Q: The target is L-ribulose-5-phosphate 3-epimerase UlaE.

Target sequence: MLSKQIPLGIYEKALPAGECWLERLQLAKTLGFDFVEMSVDETDDRLSRLNWSREQRLALVNAIVETGVRVPSMCLSAHRRFPLGSEDDAVRAQGLEIMRKAIQFAQDVGIRVIQLAGYDVYYQEANNETRRRFRDGLKESVEMASRAQVTLAMEIMDYPLMSSISKALGYAHYLNNPWFQLYPDIGNLSAWDNDVQMELQAGIGHIVAVHVKDTKPGVFKNVPFGEGVVDFERCFETLKQSGYCGPYLIEMWSETAEDPAAEVAKARDWVKARMAKAGMVEAA

Starting minibinder: MKKIARYEIEFIPNGKTFTKEVLDDKSDENESKEAKKEKREIFYKLKDDEGFYIAVELIEEFEVE

Structure prediction before any mutation:
């Protein structure tokens, strides 16, 4: 007996910038979201969260308890700067250390899904060696995550290595570990001229969450909802009809807008309208 | 400089593995239209089989002329 309401969350970078998680979660609650996804990206500020003290981690947990808004997942994009496929052994070692710290952080604050970046390298040209190093690094990472009972979930990216769910399933098959799963972004999936409905169906049983944003070919960020090429209604229909009942996360970058809450509310209402047309939520 | 990627598409219906090798022109960093077409055709042919699994693996990448 599944809930009639699909869990709907919002990306941290959609909400006002700052480090007060109580305020961030209070705003997410006011806007009607079930959860917020934390960003740990390549910037020094967000990456430094992995070094938070016990007191700082407890403050986040207390904010979750006080508001009732969950933080169940982390988008870990720091590997853009410190990739697991790096041919520089020192950089690659930093990437593995970041993975270890992220898994420990997730345990400490109750995050259970870490979304992984689907690139072997980002700021250098990829080759067979960077792909081999990435595969080995993922295997090591999944072994750590499995011991911590944290799911690592591969995103579909703005990068060719991981441009489709079927490519991500190749890694899932190789790793052969239930603590490695998929966390597709239907915007990125749609931007690559994929058979999106086929790809979504192929991923059923491995999809643990879904990023929701609009895109155009070659434009992976900051496309207003309704102005891109993503067929949201059809994507939601396919996921629902295939038995997916997990969460959806609206990914936006409105943190520095004049009125982030207004931008988020507009996007929320737009996405919910498409979900309703697909039969995922009850009409008002 | 043009790069060619060799992909392996694996399907595991009913305990049998079907493997298809597809040469893919990676000059634009994407799967070719032919590779995507092949993947689609095999998927829809086999999707209702018990134990069906589709995976795409990059086997090698090499430069041509």

A: Every complex described here is a computed model, and every binding outcome is predicted rather than measured.

Q: The first variant combines F43Y, A55G and V56I. The binder's F43, in helix 1, rests against target M198, Q201 and A202. In its strand 3, A55 grazes target S166, L169 and G170, while V56 contacts S166 and K167 and shares a backbone hydrogen bond with S166. What happens?

A: The variant is predicted to bind much more weakly, so the starting design remains the template. No reliable pose emerges. Added bulk or a more flexible strand could be responsible, but the three edits can't be separated.

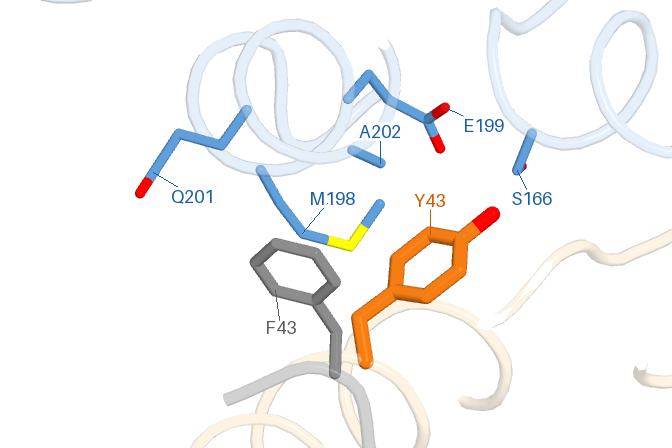
F43Y overlaid on the template's pose near target M198, Q201 and A202, with the old side chain gray, the new one orange and target residues blue. Here and below, any dashes link polar atoms that lie close in one sampled model; the discussion ignores those that don't recur across predictions.

Q: What about Y53E? This strand 3 tyrosine lies against target L169 and H173 and hydrogen bonds to their backbone.

A: It is predicted to impair binding severely. The binder's placement becomes uncertain, probably because glutamate has neither the ring's broad surface nor a hydroxyl to donate a hydrogen bond.

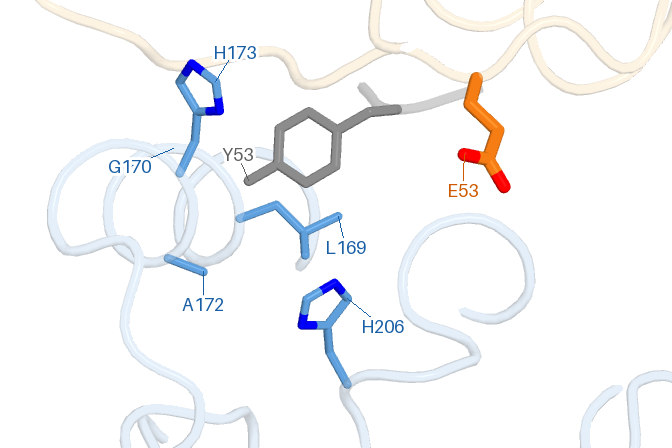
Y53E overlaid on the template's pose, beside target L169, H173 and H206.

Q: R40, in the binder's helix, leans on target D195 and forms a salt bridge with it. How does R40I fare?

A: Much weaker binding is predicted, with no dependable pose. A short, uncharged, branched side chain cannot pair with aspartate, which likely explains the loss.

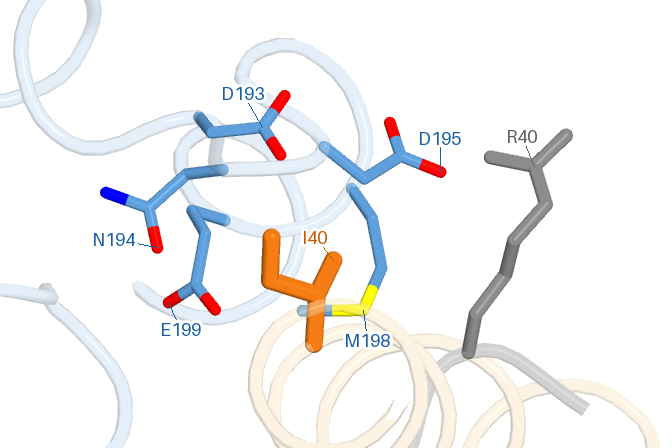
R40I overlaid on the template's pose, near target D195 and M198.

Q: Next come E29R, E31Y and Y44S together. In a binder loop, E29 brushes target P160 and W192, and E31 contacts target K167. The helix's Y44 sits against target M198.

A: This combination is predicted to bind far more weakly, and its contacts can't be trusted. Removing negative charge near K167 or losing the ring at position 44 could each contribute.

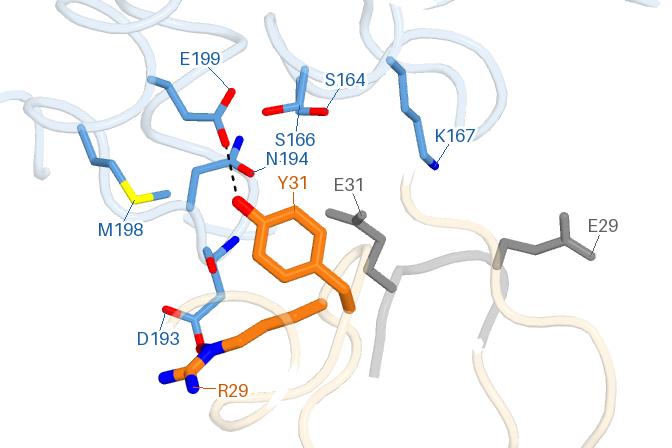
E31Y and E29R, with target residues including S164, K167 and D193.

Q: And L46N, A55G and E57N? The binder's L46, in the helix, and E57, in strand 3, have no consistent target contact, while A55 only skims target S166, L169 and G170.

A: The variant is predicted to bind much more tightly and becomes the template, carrying all three edits forward. N46 still has no regular partner, G55 keeps the same light contacts, and N57 just reaches target G170 and Y171. Elsewhere, the binder's K39 gains a hydrogen bond to target S164, R40 settles against target M198, and Y44 hydrogen bonds to target D195. The helix may seat better, though no single edit can take the credit. A55G, also in the first variant, is evidently acceptable in this combination.

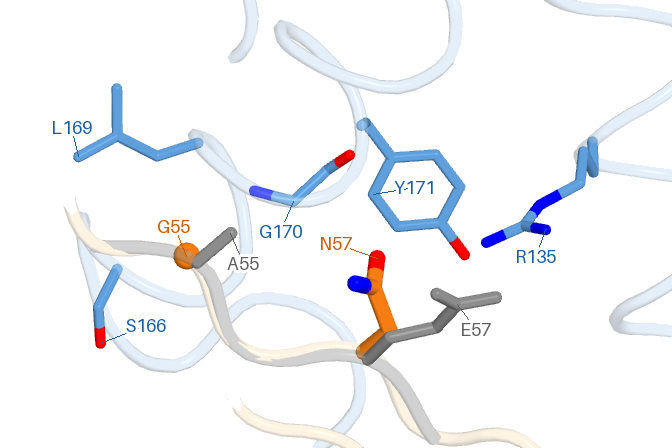
A55G and E57N, near target S166, L169, G170 and Y171.

Q: On that template, what do E31S, N57I and E61K do? E31 now hydrogen bonds to target S163 and pairs with K167, and N57 grazes target G170 and Y171. In strand 3, E61 has a backbone hydrogen bond to target N128 and lies against R131 in a salt bridge.

A: They are predicted to impair binding greatly, leaving no credible pose. Plausibly, the cost comes from removing two salt bridges and putting lysine near the positive R131, although N57I may contribute.

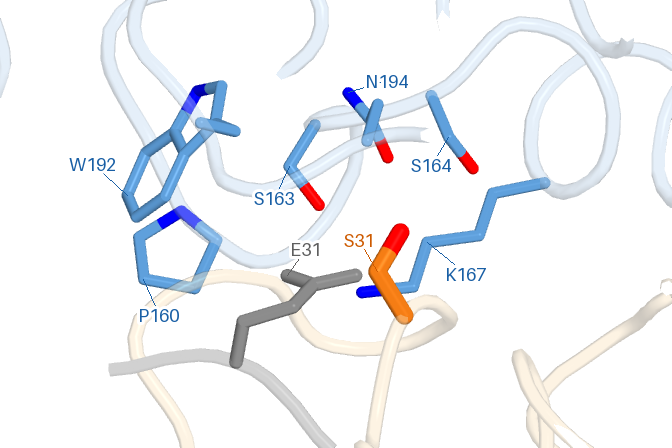
E31S overlaid on the template's pose, near target S163, K167 and W192.

Q: The helix's K39 hydrogen bonds to target S164 and S166 and forms a salt bridge with E199. What follows from K39A?

A: Predicted binding is far weaker, and the model cannot place the binder reliably. Alanine offers neither lysine's reach nor its charged tip, suggesting that this polar network matters.

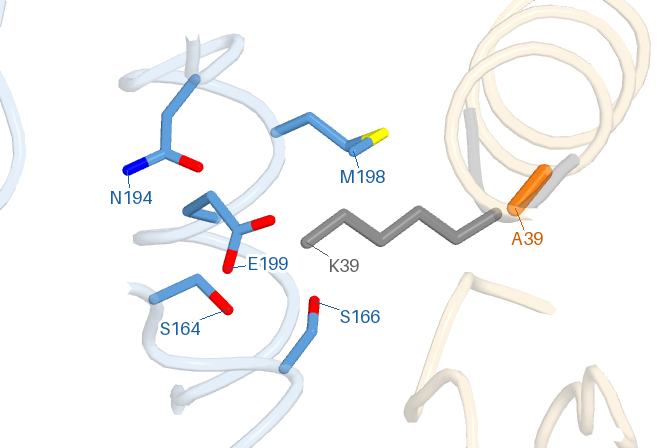
K39A, with target S164, S166 and E199.

Q: How about K36M? This lysine, a helical turn away, hydrogen bonds to the backbone of target D193.

A: Binding is predicted to stay about the same, and the template keeps K36. Methionine rests against D193, while the binder's Y53 loses a contact with target H206. Either the hydrogen bond contributes little or the new packing offsets it.

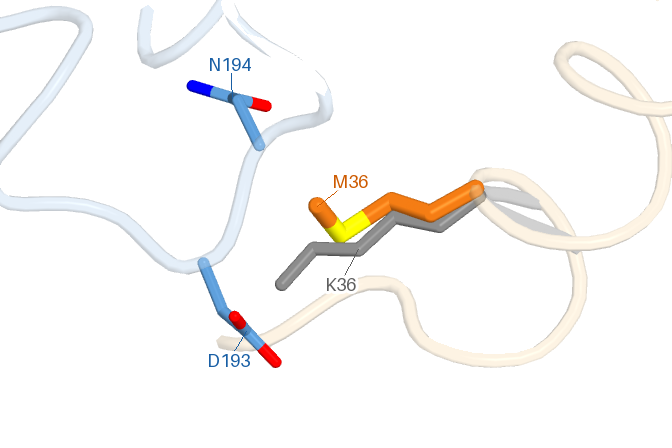
K36M, beside target D193 and N194.

Q: Y44F removes a hydroxyl from the helix. The template's Y44 touches target D195 and M198 and hydrogen bonds to D195. What is the outcome?

A: The variant is predicted to bind much more weakly, with no trustworthy pose. Since the ring remains, the hydroxyl and its bond to D195 look important.

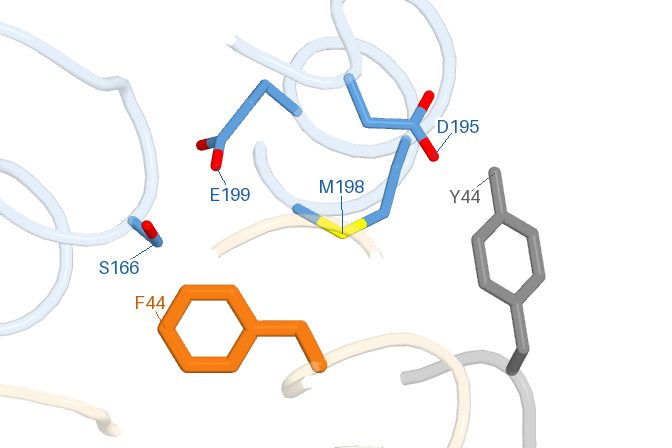
Y44F overlaid on the template's pose, near target D195 and M198.

Q: What of E60P, in strand 3, where glutamate makes only glancing contact with target N128?

A: It is predicted to impair binding sharply. Proline has no lasting target contact, and the pose shifts. Three binder contacts vanish: K39 with target S164, R40 with M198, and Y44's hydrogen bond to D195. Proline restricts the backbone and lacks an amide hydrogen, so it may distort the strand and thereby move the helix.

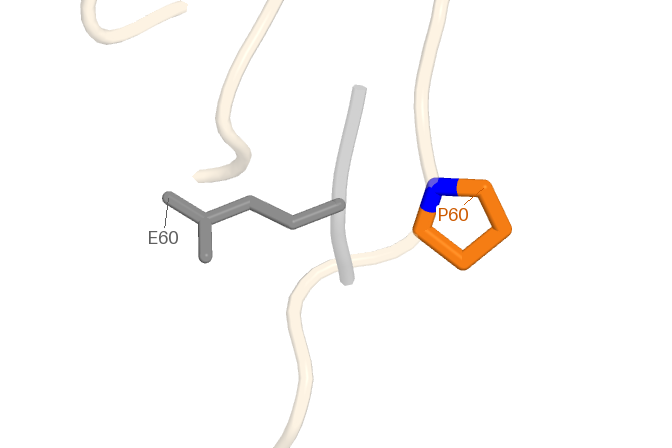
E60P, with the template overlaid on the new pose and no target residue near enough to draw.

Q: F43N changes the helix ring that lies against target M198, Q201 and A202. How does it do?

A: The prediction is much weaker binding, without a well-defined pose. Small, polar asparagine probably cannot cover the nonpolar surface of M198 and A202.

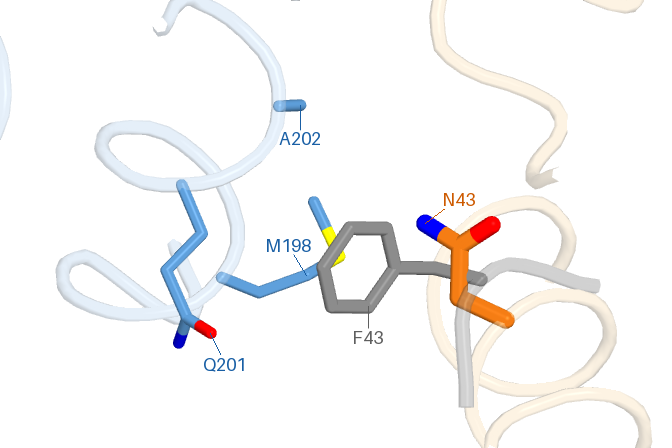
F43N overlaid on the template's pose, beside target M198, Q201 and A202.

Q: And Y44I, replacing the tyrosine that bonds to target D195 and covers M198?

A: This variant is predicted to bind far more weakly, and its placement is unresolved. As with Y44F, a hydrophobic side chain alone seems insufficient here.

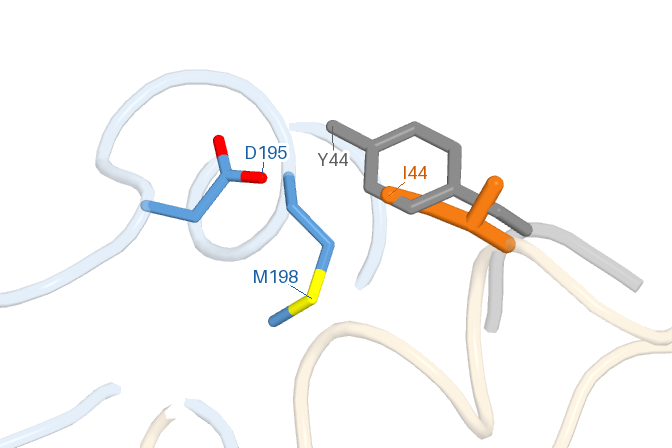
Y44I overlaid on the template's pose, beside target D195 and M198.

Q: In the binder's strand 1, E10 touches target H173 and hydrogen bonds to it. What does E10I do?

A: It is predicted to improve binding and joins the template. Isoleucine lies against H173 without the hydrogen bond. Elsewhere, K39 loses its bond to target S164 and R40 its contact with target M198, so neither appears essential. A nonpolar side chain may be cheaper to bury against the histidine ring, but the contacts alone don't explain the gain.

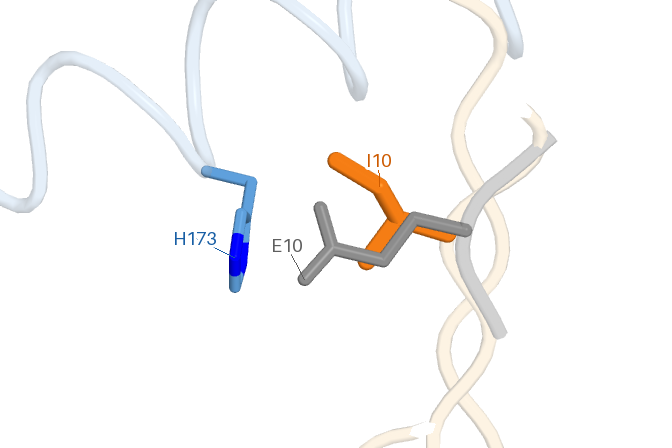
E10I, beside target H173.

Q: Now take E29K, K39L and Y53E. The loop's E29 has no persistent partner in this template. K39 hydrogen bonds to target S166, touches M198 and pairs with E199. Y53 contacts target L169, H173 and H206, bonding to the backbone of the first two.

A: Together they are predicted to impair binding heavily, and no convincing pose results. Y53E was damaging alone on the starting design, and leucine, like alanine at position 39, cannot form the salt bridge. Both likely contribute, while E29K's effect is unknown.

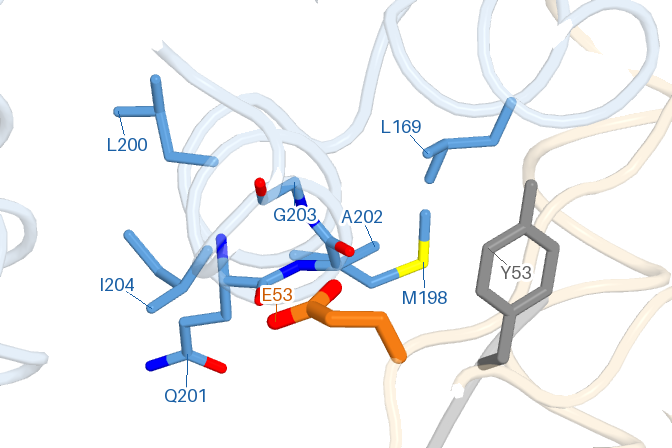
Y53E overlaid on the template's pose, with target residues including L169, Q201 and A202.

Q: Which design is best overall?

A: The template carrying E10I, L46N, A55G and E57N. It is predicted to bind much more tightly than the start, with a confidently modeled interface.

Final sequence: MKKIARYEIIFIPNGKTFTKEVLDDKSDENESKEAKKEKREIFYKNKDDEGFYIGVNLIEEFEVE

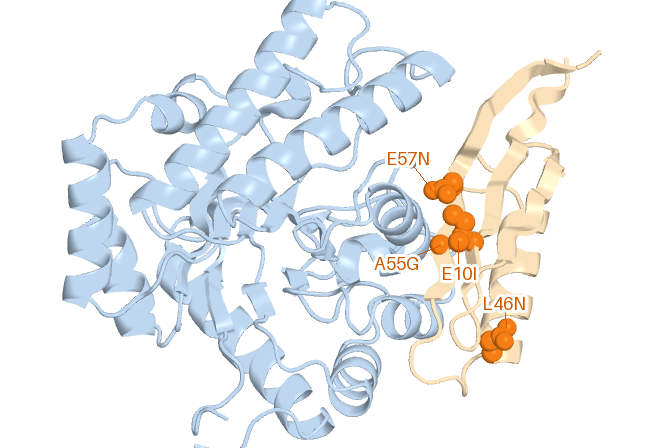
The final complex, with the target pale blue, the binder pale orange and side chains that differ from the start as orange spheres.

Q: What does this target want from a binder?

A: The predictions favor a helix with positive side chains at 39 and 40 for target E199 and D195, phenylalanine at 43 over target M198, Q201 and A202, and tyrosine at 44 with its hydroxyl reaching D195. Position 36 accepts lysine or methionine.

On the binder's strands, they favor tyrosine at 53 against target L169 and H173, and isoleucine over glutamate at 10. N46, G55 and N57 are supported only as a set. V56's backbone bond to target S166, E31's contact with K167 and E61's salt bridge to R131 persist, though no variant isolates them.

The predictions argue against removing the charge at 39 or 40, the ring at 43 or 53, or the hydroxyl at 44, and against proline at 60, even though that position hardly meets the target.